# Mutating a minibinder against an AAA ATPase domain

The starting design is a 63-residue minibinder that finds no well-defined position on its target, an AAA ATPase central domain protein from Acetobacteraceae. All structures and binding effects described here are computed, and none has been measured.

Target sequence: MDGILFIDEAYTLSGGKGGHDFGQEAIDTLLKEMEDKRDRLVIIVAGYPAEMRAFINSNPGLASRFAKTIEFQPYSPPELIEIFKGMLRKEDLHLAPDWPEAELTGWFSSRLTDPQFGNARTVRTIVERIREAQSLRLAQNGAGDLQTVTAEDVQEALASC

Starting design: MKKVEVEYIDPKSGLKLKEEVELPDIRDIPVYYPGDDKDLPPEDIEIEKKVFLKRLIKELEKL

Each mutant is compared with the parent sequence, the best design up to that point. Mutations are always in the binder.

## Y8H and I26K

With Y8H and I26K, predicted affinity is essentially unchanged. A smaller ring enters the first strand and a charge replaces a hydrophobic loop residue. Neither design docks convincingly, so contacts explain nothing here, and the parent sequence stays.

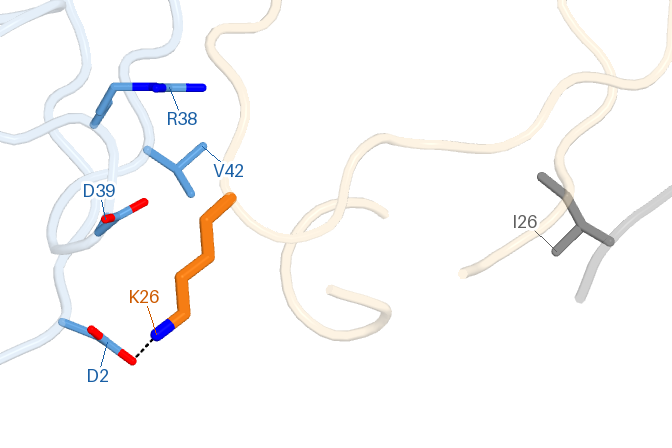
I26K near target Asp2, Arg38, Asp39 and Val42, with the old binder overlaid on the new pose, the old side chain gray, the new one orange and target residues blue. The close-ups each come from a single predicted structure, whose polar contacts are dashed; the text goes by what most predictions agree on, which may be fewer bonds.

## E46D and L56I

E46D with L56I lowers predicted affinity. Both are conservative helix mutations, shortening an acid and moving a hydrophobic branch closer to the backbone. There is still no reliable pose from which to read a cause, and both are dropped.

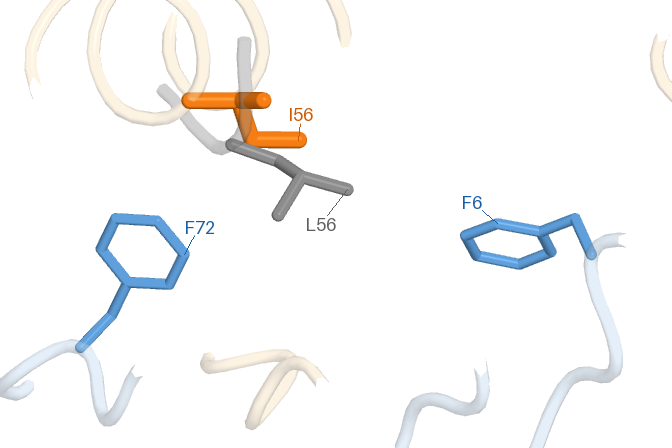
L56I beside target Phe6 and Phe72.

## P30A and I47T

Predicted affinity is much higher with P30A and I47T, and a defined pose appears. Ala30, in the binder's third strand, forms backbone hydrogen bonds with target Lys68 and Ile70 and touches target Phe66. On the helix, Thr47 rests against target Ile83 and Gly86.

Proline has no backbone NH to donate, so replacing it plausibly helps the strand pair with the target, although Thr47 may also contribute. Both mutations enter the parent sequence.

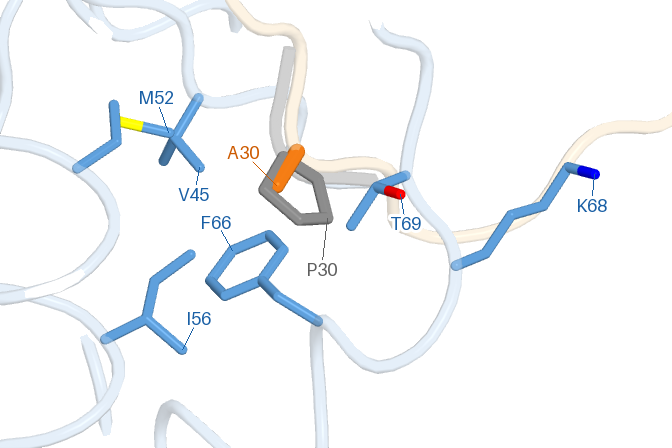
P30A among target Met52, Ile56, Phe66, Lys68 and Thr69.

## Y33K and R55K

The Y33K and R55K mutant has higher predicted affinity. In the third strand, Tyr33 hydrogen-bonds to target Asp8 and lies against target Glu9. Lys33 forms salt bridges with both, keeping the backbone bond to target Gly47. On the helix, Lys55 preserves the arginine's salt bridge to target Glu79 and its packing on target Phe72 and Tyr75.

A positive charge beside two acids is an attractive explanation, but the two lysines are not tested separately. Both are carried forward.

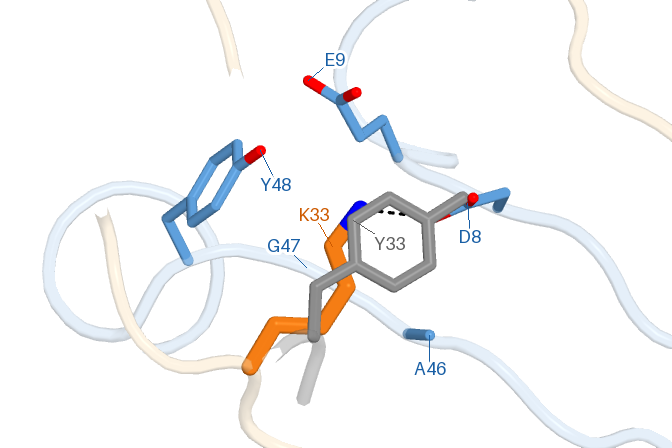
Y33K with target Asp8, Glu9, Gly47 and Tyr48.

## K33P and P34G

K33P and P34G together make predicted affinity much lower. Pro33 loses the salt bridges to target Asp8 and Glu9 and the backbone bond to target Gly47. In the following loop, Gly34 gains a backbone bond to target Phe72 but gives up the proline's packing on target Phe72, Gln73 and Pro74. Lost charge, strand pairing and loop rigidity could all matter. Neither mutation is kept.

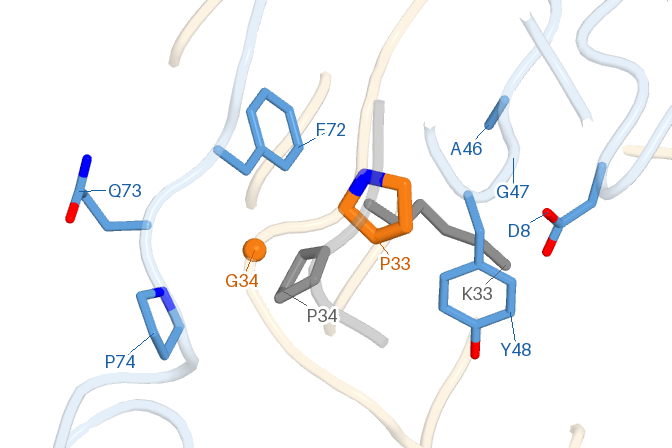
K33P and P34G near target Asp8, Gly47, Tyr48, Phe72, Gln73 and Pro74.

## P24K and D28W

Predicted affinity falls sharply with P24K and D28W. Loop position 24 has little contact with the target as either residue. Asp28 forms a salt bridge with target Arg65 and a hydrogen bond to the backbone of target Ile43, and Trp28 trades these for broad packing that reaches target Met34 and Arg38.

The first strand also loses backbone bonds to target Ile4, suggesting that the mutant sits less well overall. The parent sequence is retained.

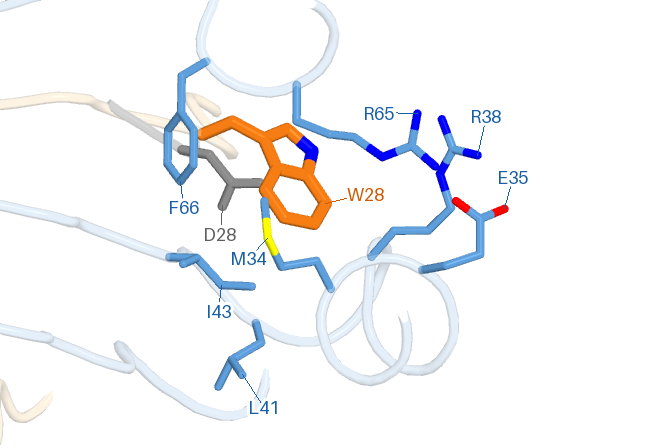
D28W surrounded by target Met34, Arg38, Ile43, Arg65 and Phe66.

## Y32F and E46R

Combining Y32F with E46R gives a much lower predicted affinity. Phe32 keeps the tyrosine's backbone bonds to target Ile70 and Phe72, with somewhat shifted packing. On the helix, Glu46 pairs with target Lys90, whereas Arg46 finds no lasting partner. Reversing the charge near a lysine seems the likelier cause, though the missing hydroxyl cannot be ruled out. Both are discarded.

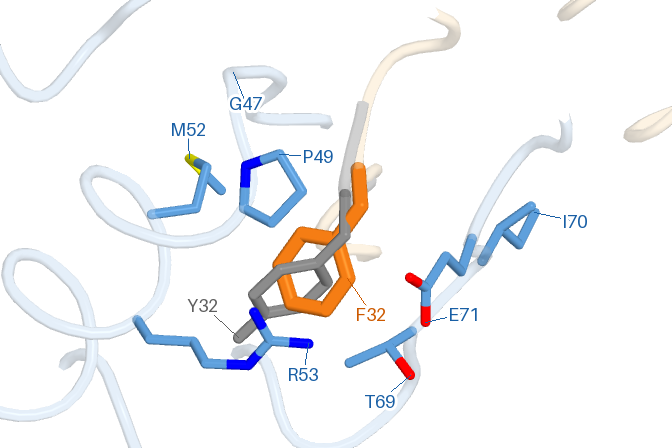
Y32F against target Pro49, Met52, Arg53, Thr69 and Glu71.

## L56R

L56R alone is enough to make predicted affinity much lower. Leu56 points from the helix into a hydrophobic patch formed by target Phe6, Ile44 and Phe72. Arg56 leaves the first two and reaches toward target Tyr75 and Glu79, forming a salt bridge with the latter. That bridge apparently cannot make up for the vacated patch, and leucine stays.

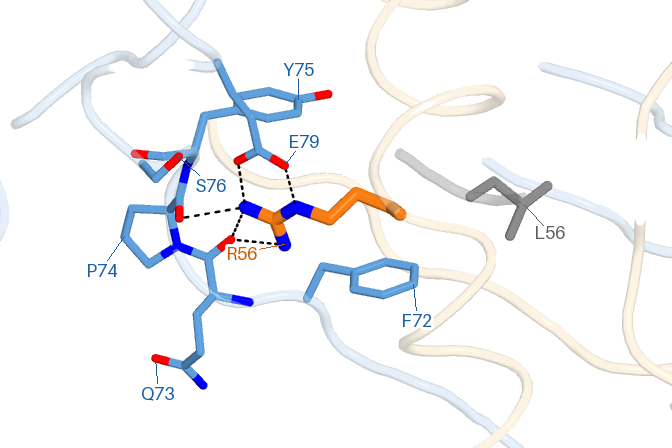
L56R near target Phe72, Gln73, Pro74, Tyr75 and Glu79, with the old binder overlaid on the new pose.

## D28N and A30P

For D28N with A30P, predicted affinity is far lower. Neutral Asn28 hydrogen-bonds to the backbone of target Arg65, but the salt bridge to its side chain is gone. Pro30 adds packing, including on target Ile56 and Phe66, yet loses the backbone bond to target Lys68. This fits the idea that position 30 needs a free NH, although the lost charge may share the blame. Neither is adopted.

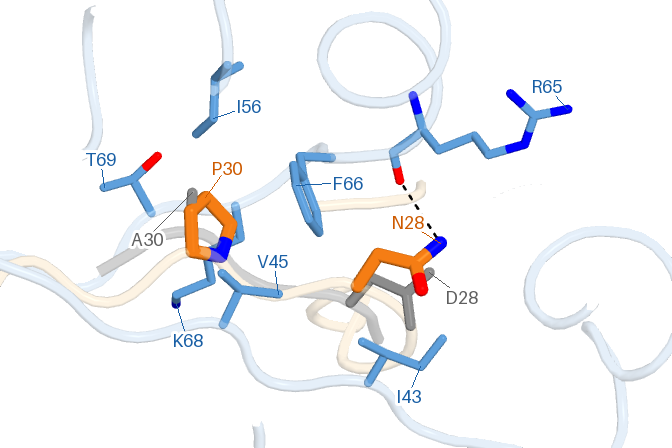
A30P and D28N beside target Ile43, Ile56, Arg65, Phe66 and Lys68.

## A30L and F52Y

A30L and F52Y bring a large drop in predicted affinity. Leu30 keeps the alanine's backbone bonds and adds packing on target Met52, Phe66 and Thr69. On the helix, Phe52 sits against target Phe6, Ala46 and Phe72, while Tyr52 loses the alanine and approaches target Asp8 and Tyr75.

Crowding at the strand or a hydroxyl in a hydrophobic site could be responsible, but the contacts do not settle which. The parent sequence stands.

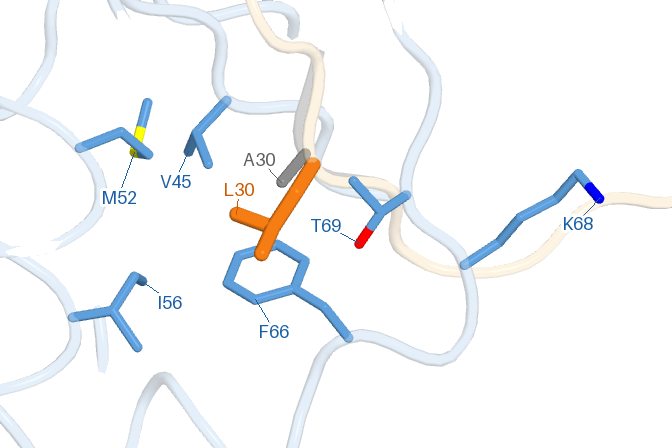
A30L among target Met52, Ile56, Phe66 and Thr69.

## D36F

Predicted affinity is higher with D36F. Asp36, in the loop between the third strand and the helix, only grazes target Tyr48 and Gly118. Phe36 nestles against target Phe72, Pro74, Tyr75 and Asn119 and makes a backbone hydrogen bond with target Ala120.

This gain belongs to a single mutation. The ring probably covers aromatic and proline surface that a short, charged side chain cannot use. Phe36 joins the parent sequence.

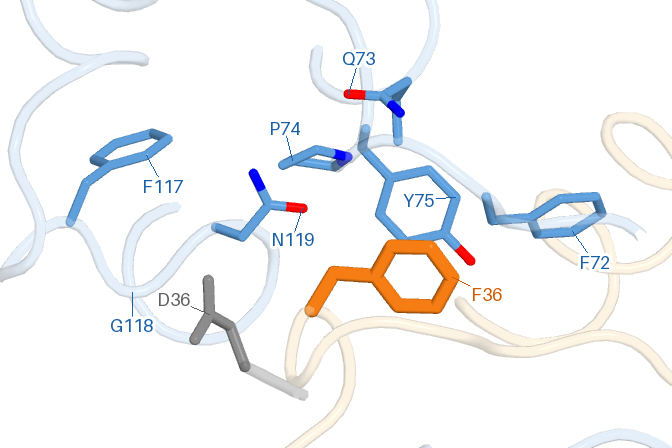
D36F with target Phe72, Pro74, Tyr75, Gly118 and Asn119.

## Y32H

Y32H leaves predicted affinity about where it was. Like tyrosine, His32 packs on target Pro49, Met52, Thr69 and Glu71 and maintains the strand pairing. It adds a hydrogen bond to target Glu71, while binder Ile29 loses some packing. The site appears to accept either polar ring, and Tyr32 remains.

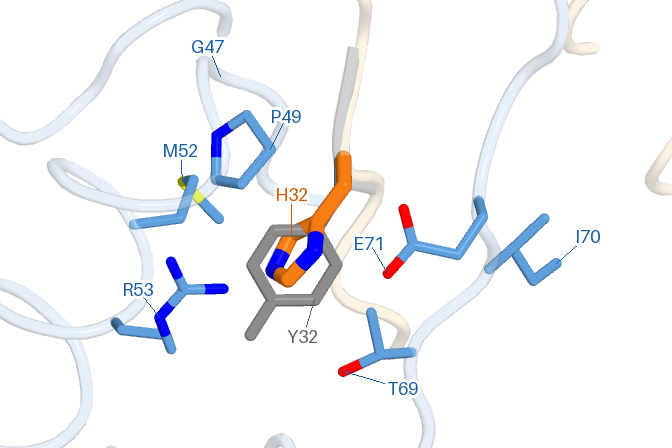
Y32H against target Pro49, Met52, Thr69 and Glu71.

## E5K and K49A

The mutant carrying E5K and K49A has far lower predicted affinity. Position 5, in the first strand, bonds to target Ile4 through its backbone with either side chain. On the helix, Ala49 cannot replace the salt bridge from Lys49 to target Asp8. Losing that bridge is the more visible explanation, though it is not isolated. Both mutations are set aside.

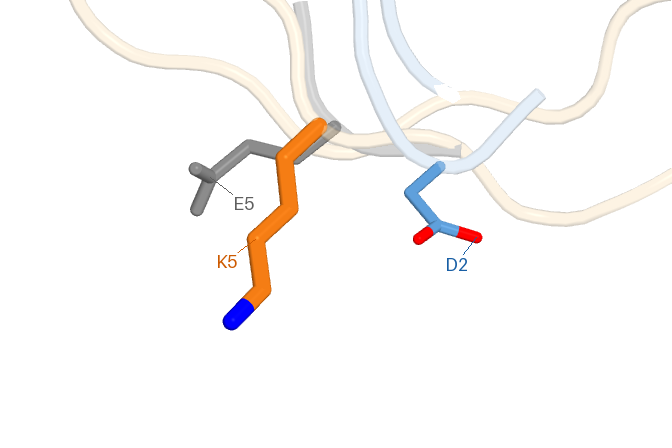
E5K near target Asp2.

## E48L and L56G

With E48L and L56G, predicted affinity is much lower, and the binder no longer has a dependable pose. In the parent sequence, Glu48 packs on target Tyr75 and hydrogen-bonds to it, while Leu56 covers the hydrophobic patch around target Phe6. Leucine at 48 cannot make that bond, and glycine at 56 removes the side chain and tends to weaken helices. Either could unseat the binder, and neither is kept.

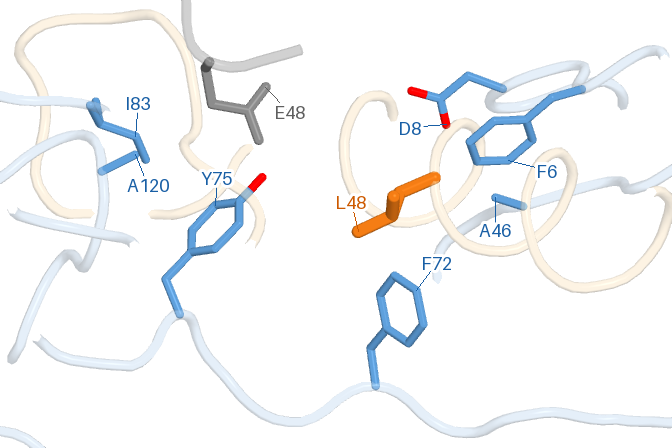
E48L near target Tyr75, Ile83 and Ala120, with the mutant overlaid on the earlier design's pose.

## F36Y

F36Y makes no appreciable difference to predicted affinity. Tyr36 keeps the packing on target Phe72, Pro74 and Tyr75, exchanging contact with target Asn119 for a hydrogen bond to the backbone of target Gln73. The shared ring seems to matter more than the hydroxyl, and Phe36 stays.

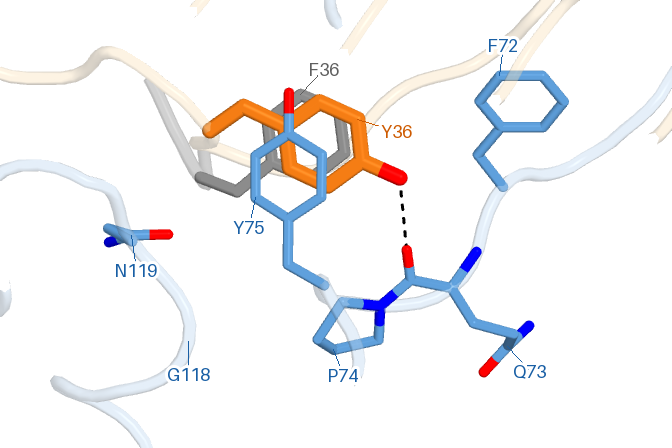
F36Y with target Phe72, Gln73, Pro74, Tyr75 and Asn119.

## K33Y and L53M

K33Y paired with L53M lowers predicted affinity greatly. Tyr33 offers a hydrogen bond to target Asp8 in place of the salt bridges to target Asp8 and Glu9, and binder Tyr8 loses its own hold on that aspartate. On the helix, Met53 touches target Phe6 just as leucine does. The result again points to a positive charge at 33, although methionine may carry its own cost. Both are left behind.

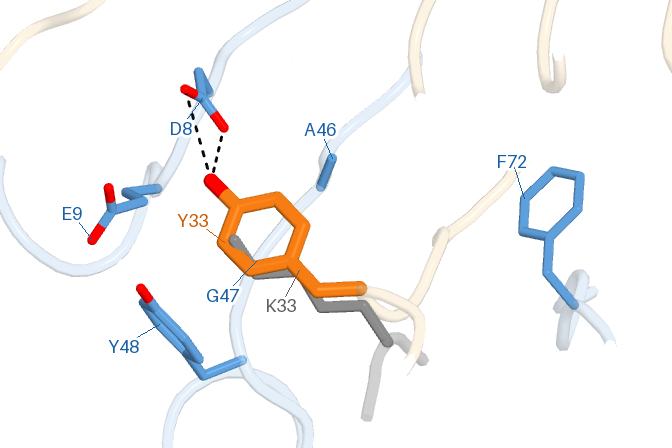
K33Y beside target Asp8, Glu9, Ala46, Gly47 and Tyr48.

## Y8R and K38R

Predicted affinity is much lower with Y8R and K38R. Tyr8 packs on target Phe6 and hydrogen-bonds to target Asp8, whereas Arg8 makes only a salt bridge to the aspartate. In the loop, Arg38 keeps the lysine's contact with target Tyr48 and adds a salt bridge to target Glu51.

The first strand meanwhile loses packing and backbone bonding to target Ile4. The new charge pairs seem not to repay that loosening, and the parent sequence is unchanged.

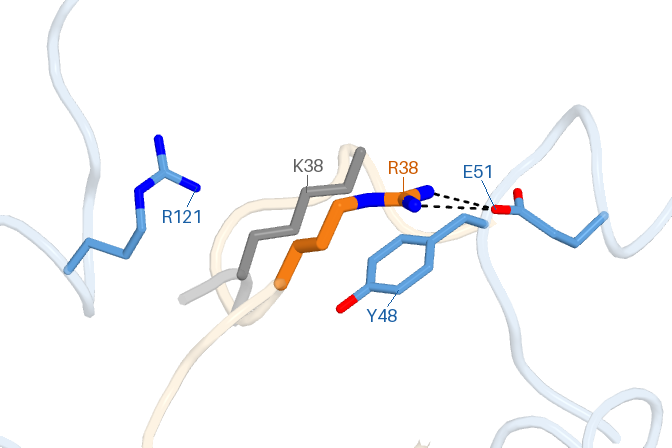
K38R near target Tyr48, Glu51 and Arg121.

## K12E and E43K

The charge reversals K12E and E43K yield a far lower predicted affinity. Loop residue Lys12 pairs with target Glu9 and packs on target Thr12, which Glu12 merely brushes. On the helix, Glu43 has little contact, while Lys43 gains a salt bridge to target Glu91 but lies close to the positive target Arg124. The lost bridge and the new repulsion may both contribute. Neither mutation is retained.

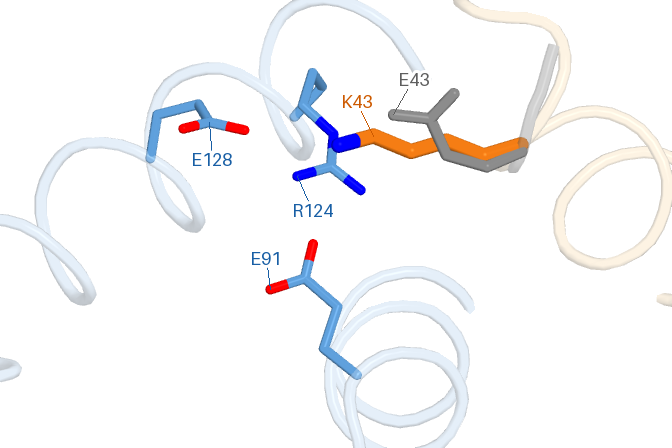
E43K among target Glu91, Arg124 and Glu128.

## What this target wants

The best design carries P30A, Y33K, D36F, I47T and R55K. It has a confidently modelled interface and a much higher predicted affinity than the starting design.

Final design: MKKVEVEYIDPKSGLKLKEEVELPDIRDIAVYKPGFDKDLPPEDIETEKKVFLKKLIKELEKL

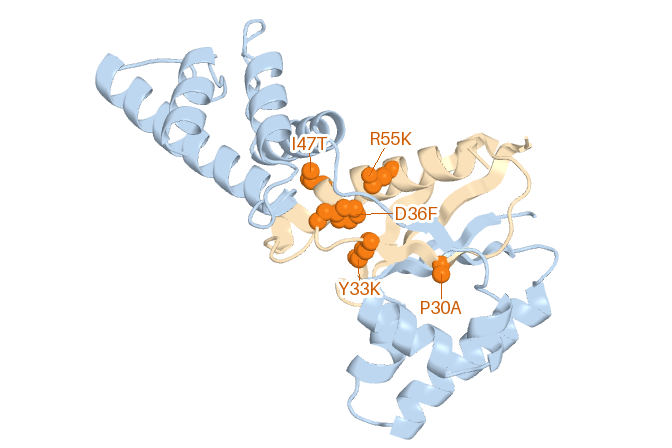
The final complex, with the target pale blue, the binder pale orange and side chains that differ from the start as orange spheres.

The predictions favor a binder that pairs backbones with the target's strands. Binder positions 5, 7 and 9 run along target Ile4 to Asp8, while positions 29 to 33 lie between target Ile43 to Gly47 and Lys68 to Phe72. Small alanine is favored at 30, and tyrosine or histidine serves at 32.

They also favor hydrophobic cover for the surface around target Phe6, Ile44 and Phe72, supplied by binder Tyr8, Phe52 and Leu56. Position 36 does best with an aromatic ring against target Pro74 and Tyr75. Of these preferences, single mutations support those at 36 and 56.

The favored charges, inferred from paired mutations, complement the target. Binder lysines at 12, 33 and 49 face target Asp8 and Glu9, while binder Asp28 and Glu46 meet target Arg65 and Lys90.

The predictions argue against proline in the pairing strand, arginine or glycine at 56, and removing or reversing these charges. An added salt bridge or a bulkier side chain is not favored when it comes at the cost of existing hydrophobic packing or backbone pairing.